Biochemist: The target is the ribonuclease VapC from Pseudomonadota: MPADIAFDSNMVLYLLSTEEAKAETAARLLSQKGVVSVQVLNEVSNVMRRKWQMDWEEIDDFLQALMPVCIIRPLTLSVHRLGLDLARRHHFSIYDAMIVAAAIDSGCRVLYSEDMQHGFTVESLQIINPFHA

The starting nanobody, numbered sequentially along its chain, is: QLQLVESGGGLVQAGGSLRLSCTASGSVTIMGWFRQGPGKEREFVAVIIVRGNEKYYVDSVKGRFTISRDNAKNTLYLQMNSLKSEDTAVYYCAAIRVIEEPKFYWGKGTRVTVSS

In silico complex, binder last:
Amino acid sequence: MPADIAFDSNMVLYLLSTEEAKAETAARLLSQKGVVSVQVLNEVSNVMRRKWQMDWEEIDDFLQALMPVCIIRPLTLSVHRLGLDLARRHHFSIYDAMIVAAAIDSGCRVLYSEDMQHGFTVESLQIINPFHA
Amino acid sequence: QLQLVESGGGLVQAGGSLRLSCTASGSVTIMGWFRQGPGKEREFVAVIIVRGNEKYYVDSVKGRFTISRDNAKNTLYLQMNSLKSEDTAVYYCAAIRVIEEPKFYWGKGTRVTVSS
């Protein structure tokens, strides 16, 4: 079944946040089994390794626990090409563009993200900040 | 230093049940179970995200295992029903505690043997 929602890296990282309300919101949204691209896995892994000094086994353990929660989508060449086009047209960073492209390719209508512009629509995808007041 | 103490392992016949317990010495953000079977790499079994009480399982145990937590006792449980020989493993309690940064903690493990 095609998924309706996708998640940016900060949604996953908020599971590990001291900000209780945001962590609770992230947990609730992630329980809806949305799309997480391999680019999100790369970014989460990088934060865990470089910011939090987790070893490679701990990162693998966390990712193993995350995978049954989400629909994991690869970064194919066609997704990458779409991502570069989005980065050029909408001034996304390359990494954000890959996340947006994967969401579009997966048929998602919503991408949850704190760092991208709330309410921005690209093709049929709307970016929503779930913490927007 | 967070301590995790597991109990409840043992020998059981296929089709039987066991309940594992893990008591944490302090507050935790995420708790779960991993297992390592003979000659295999450690694998995820089940997790609770404490703040939302959200529970997740590896597909191979869905419908047979139930993870739960007693917040007053700071104790995590894994109820294992309809056990199979492939469930034979050392089961490890794991937790992530976040004060400023997340840190992993592991128990010493409890052995589960499922005989046919």

Structural biologist: All structures and binding outcomes here are computed predictions, not measurements.

Biochemist: Suppose the binder acquires tyrosine in place of Arg51, aspartate in place of Glu54 and arginine in place of Tyr56. Which way does binding move?

Structural biologist: Sharply downward, the prediction says. The original residues rest against the target's Glu20, Ala27, Ser31 and Val69. The variant has no reliable pose, so its contacts are unknown, and the start remains our baseline.

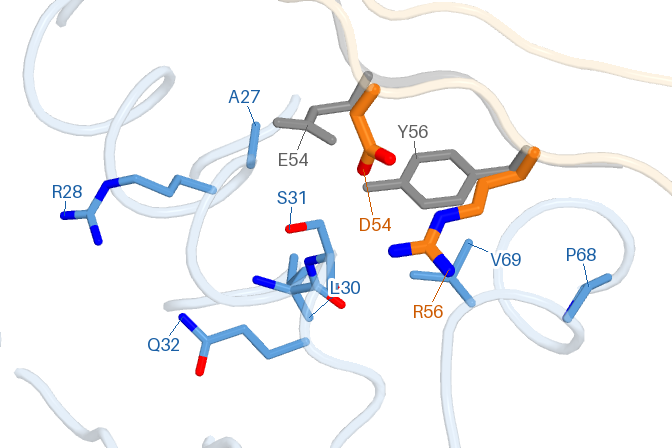
Arginine in place of Tyr56 and aspartate in place of Glu54, overlaid on the baseline pose near target Ala27, Ser31 and Val69, with old side chains gray, new ones orange and target residues blue. Here and below, any dashes link polar atoms that lie close in one sampled model; only those that persist from model to model count as bonds in the text.

Biochemist: Would you expect proline in place of Ile49, glycine in place of Arg51 and arginine in place of Tyr56 to loosen the hold?

Structural biologist: Yes, the predicted hold loosens greatly, with no dependable placement. Ile49 covers the target's Leu15 and Ala27, so lost nonpolar contact may contribute.

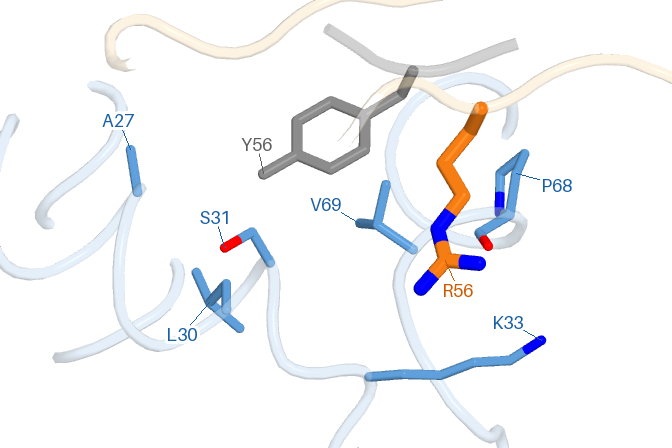
Arginine in place of Tyr56, near target Ser31, Pro68 and Val69.

Biochemist: Would glutamine in place of Glu54, histidine in place of Tyr56 and leucine in place of Pro102 tighten or loosen the grip?

Structural biologist: Loosen it considerably, as modelled, leaving the pose uncertain. Pro102 nestles against the target's Leu16, Trp52 and Met54. Leucine is also nonpolar, but may not preserve the loop's shape.

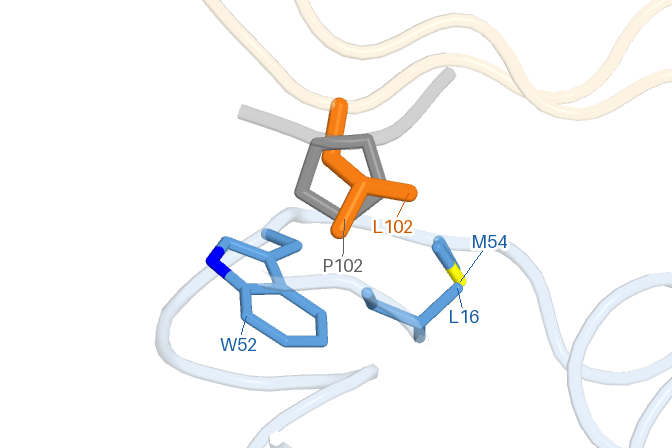
Leucine in place of Pro102, overlaid on the baseline pose beside target Leu16, Trp52 and Met54.

Biochemist: Gain, loss or no change from phenylalanine in place of Thr29, tyrosine in place of Ile96 and histidine in place of Phe104?

Structural biologist: A large predicted loss, without a trustworthy pose. Ile96 meets the target's Leu16, and Phe104 its Met54 and Glu58. More polar replacements may suit that largely greasy patch poorly.

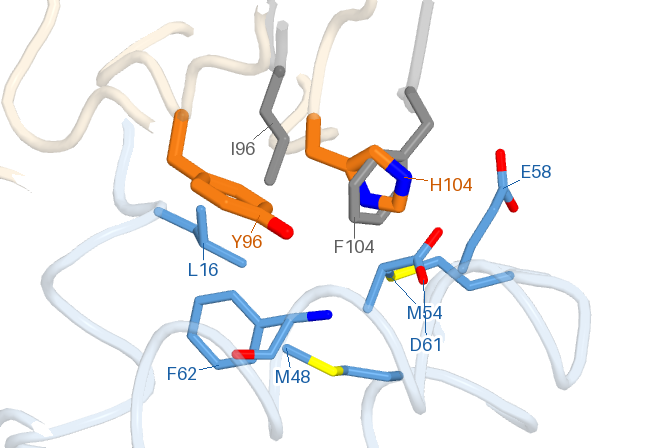
Tyrosine in place of Ile96 and histidine in place of Phe104, near target Leu16, Met54 and Phe62.

Biochemist: Where does binding go with lysine in place of Ile49, arginine in place of Ile99 and tyrosine in place of Pro102?

Structural biologist: Far down in the prediction, and no clear pose emerges. Ile99 only grazes the target's Thr18, so I suspect the changes at 49 and 102, which face nonpolar surface.

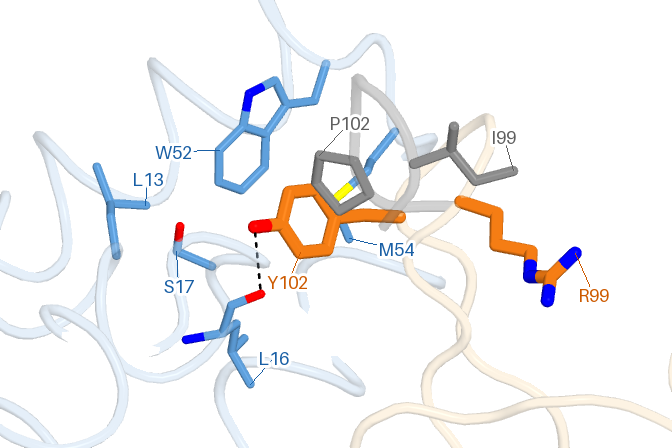
Tyrosine in place of Pro102 and arginine in place of Ile99, near target Leu16, Ser17 and Trp52.

Biochemist: Does the hold loosen with arginine in place of Ile49, histidine in place of Glu101 and leucine in place of Pro102?

Structural biologist: Yes, the computed hold is much weaker, and the placement unresolved. Glu101 and Pro102 both lean on the target's Trp52, but their substitutions cannot be separated from the added charge at 49.

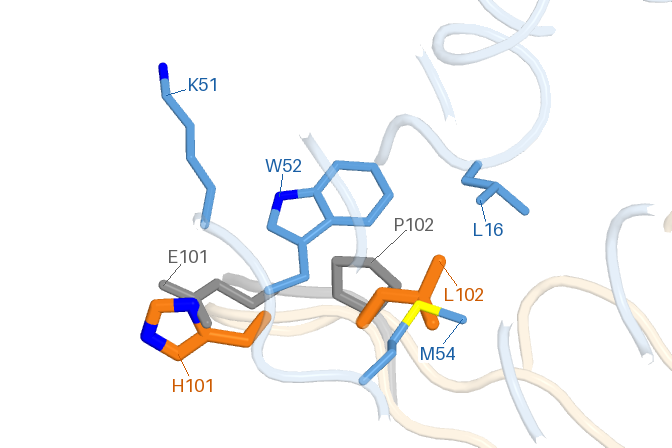
Leucine in place of Pro102 and histidine in place of Glu101, near target Leu16, Trp52 and Met54.

Biochemist: Tighter or looser with leucine in place of Glu101, methionine in place of Pro102 and arginine in place of Phe104?

Structural biologist: Much looser, by prediction. This step replaces the side chains covering the target's Trp52 and Met54 together. Without a credible pose, I cannot say what the new ones do.

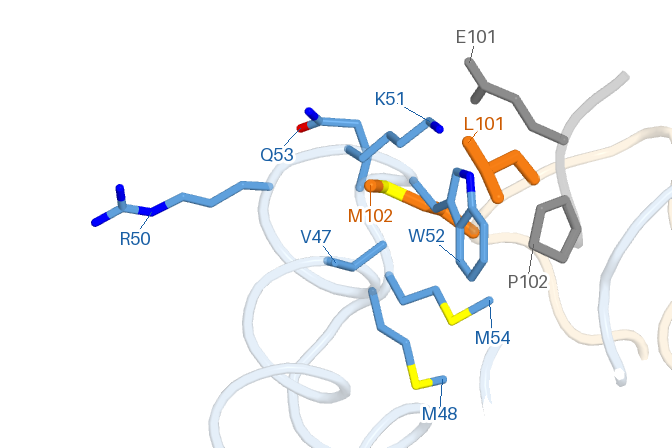
Methionine in place of Pro102 and leucine in place of Glu101, overlaid on the baseline pose near target Trp52, Gln53 and Met54.

Biochemist: Gain or loss from isoleucine in place of Arg51, alanine in place of Lys55 and lysine in place of Glu101?

Structural biologist: A large predicted gain, making this the baseline. Where Arg51 meets only the target's Glu20, Ile51 also reaches Ala23 and Glu24, suggesting that a compact nonpolar group fits this helix. Lys101 keeps the contact with target Trp52 and hydrogen-bonds to neighboring Gln53, while position 55 makes no lasting contact. The binder's Tyr56 and Phe104 also pick up target Pro68 and Phe62, respectively. No substitution can take the credit alone.

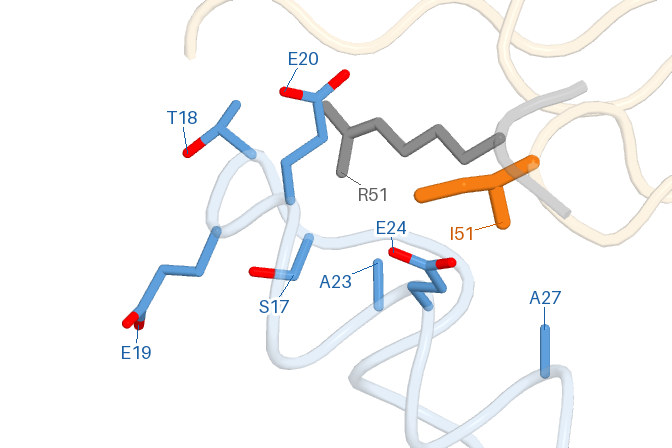
Isoleucine in place of Arg51, beside target Glu20, Ala23 and Glu24.

Biochemist: If that baseline takes isoleucine in place of Gly52, proline in place of Ala55 and proline in place of Ile99, which way does binding move?

Structural biologist: Upward, as modelled, and all three carry forward. Gly52 merely brushes the target's Ala27, whereas Ile52 sits against Ala27 and Arg28, plausibly filling empty space. Neither proline adds contact. Elsewhere, binder Trp106 gains a hydrogen bond to target Glu58, though Pro102 slips off target Met54.

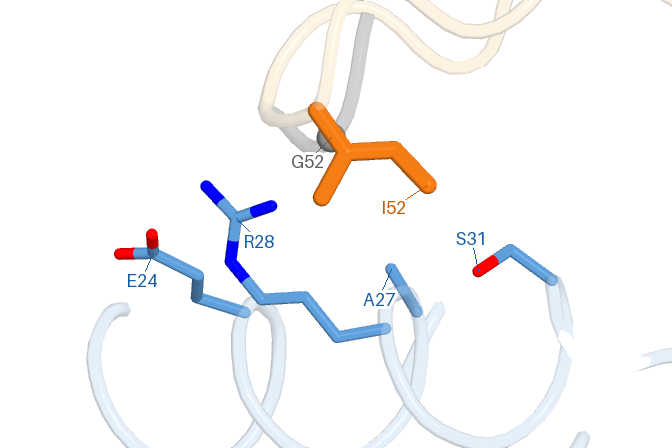
Isoleucine in place of Gly52, beside target Ala27 and Arg28.

Biochemist: Would you expect a looser hold from asparagine in place of Thr29, glycine in place of Ile52 and isoleucine in place of Glu54?

Structural biologist: Yes, far looser in the prediction. Ile54 takes over the target's Ala27 and Arg28, but apparently cannot stand in for Ile52. Position 29 stays marginal, and the binder's Ile49 and Tyr56 lose target Leu15 and Pro68.

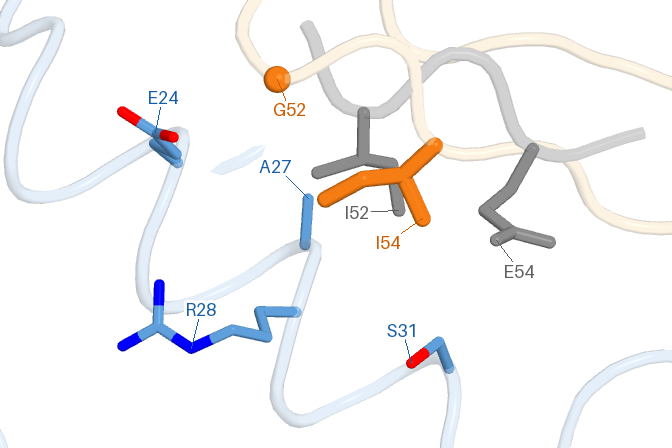
Glycine in place of Ile52 and isoleucine in place of Glu54, near target Ala27 and Arg28.

Biochemist: Would glycine in place of both Ile52 and Asn53, with isoleucine in place of Glu54, tighten or loosen the grip?

Structural biologist: Loosen it greatly, as computed. Ile54 meets the target's Ser31, but position 52 gives up target Ala27 and Arg28. Position 53 has no steady contact either way, though adjacent glycines may leave the loop too flexible.

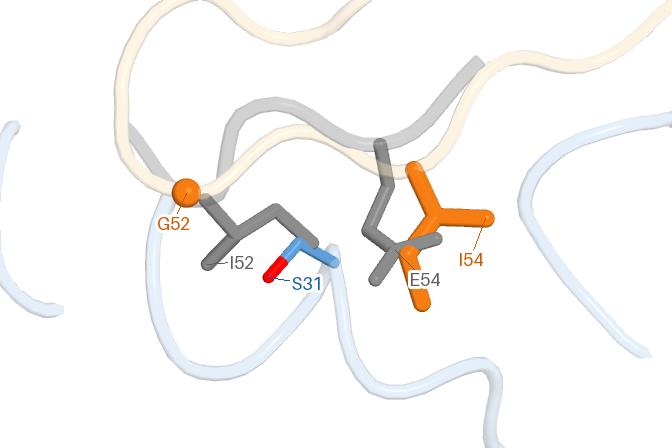
Glycine in place of Ile52 and isoleucine in place of Glu54 near target Ser31, with the baseline overlaid on the new pose.

Biochemist: Gain, loss or no change from asparagine in place of Thr29, tryptophan in place of Met31 and isoleucine in place of Pro99?

Structural biologist: A predicted gain, and this becomes the baseline. The contacts don't readily explain it: Asn29 and Trp31 make none consistently, and Ile99 only skims the target's Thr18. Binder Pro102 regains target Met54, while Trp106 loses its hydrogen bond.

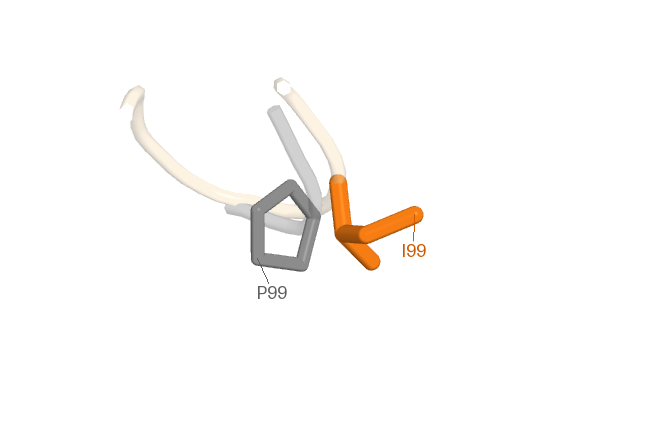
Isoleucine in place of Pro99, with no target residue near enough to draw.

Biochemist: Which direction does binding take with valine in place of Ile52 and leucine in place of both Tyr56 and Phe104?

Structural biologist: Steeply downward, by prediction. Phe104 spans the target's Met54, Glu58, Asp61 and Phe62, whereas leucine reaches only Asp61. Val52 loses target Arg28, and Leu56 trades target Pro68 for Ser31. All the replacements are nonpolar, so size and shape probably matter too.

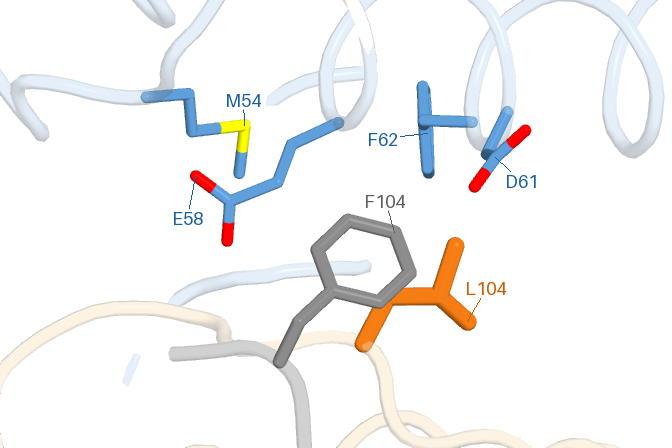
Leucine in place of Phe104, near target Met54, Glu58, Asp61 and Phe62.

Biochemist: Should methionine in place of Ile51, leucine in place of Tyr56 and arginine in place of Phe104 loosen the hold?

Structural biologist: Yes, the modelled hold weakens greatly. Arg104 forms salt bridges with the target's Glu57 and Asp61 but leaves Met54 and Phe62. The pose shifts, with Met51 reaching target Ala23 and Ala27, and Leu56 leaving target Val69. Binder Arg42 loses its salt bridge to target Asp61, and both it and Phe44 lose backbone hydrogen bonds with target Gln64. The new charge pairs apparently cannot compensate.

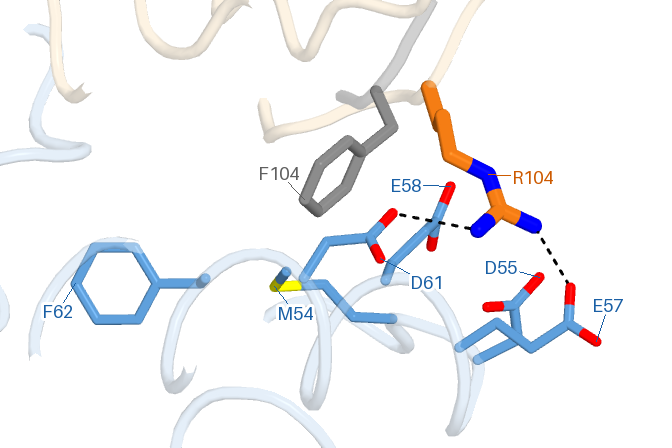
Arginine in place of Phe104, near target Glu57, Glu58 and Asp61.

Biochemist: Tighter or looser with proline in place of Ile52, phenylalanine in place of Tyr56 and leucine in place of Lys101?

Structural biologist: Far looser, the prediction says. Pro52 keeps the target's Ala27 and Arg28, though it may strain the loop. Phe56, lacking the hydroxyl, exchanges target Pro68 for Ser31, and Leu101 scarcely reaches target Trp52. Any of these could contribute.

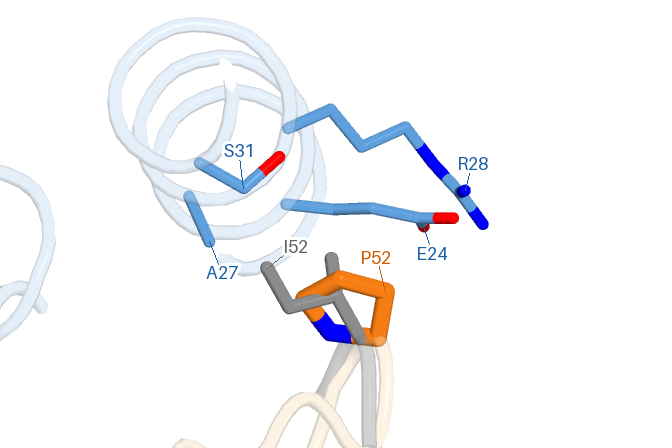
Proline in place of Ile52, beside target Ala27 and Arg28.

Biochemist: Which design comes out best overall?

Structural biologist: The baseline carrying Asn29, Trp31, Ile51, Ile52, Pro55 and Lys101, predicted to bind far better than the start: QLQLVESGGGLVQAGGSLRLSCTASGSVNIWGWFRQGPGKEREFVAVIIVIINEPYYVDSVKGRFTISRDNAKNTLYLQMNSLKSEDTAVYYCAAIRVIEKPKFYWGKGTRVTVSS

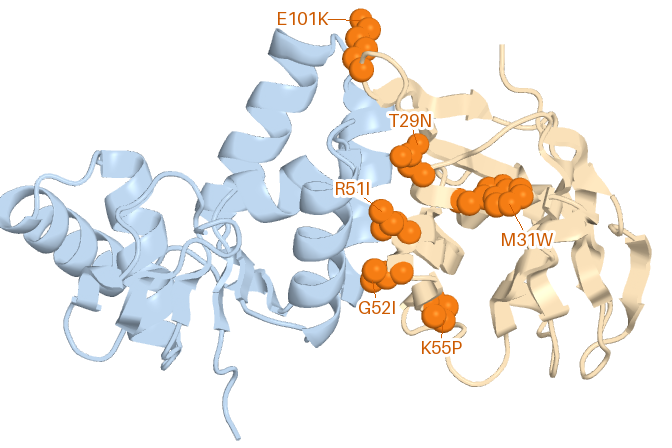
The whole final complex, with the target pale blue, the binder pale orange and side chains that differ from the start as orange spheres.

Biochemist: So what does this target want from a binder?

Structural biologist: The predictions favor broad, closely fitted nonpolar contact. The binder's Ile96, Val98, Pro102 and aromatic Phe104 cover the target's Leu16, Trp52, Met54 and Phe62, with lysine's long chain at binder position 101 alongside. Isoleucines at 51 and 52 lie along the target helix from Glu24 to Arg28, while Ile49 and Tyr56 cover the target's Pro68 and Val69 region. Around target Asp61 and Gln64, the binder's Arg42 supplies a positive charge, and Phe34, Phe44 and Trp106 supply aromatic packing.

The predictions disfavor combinations that put charge or proline at 49, shrink Ile52, or replace Tyr56, Pro102 or Phe104. Because every step bundles substitutions, those preferences for individual positions remain inferences.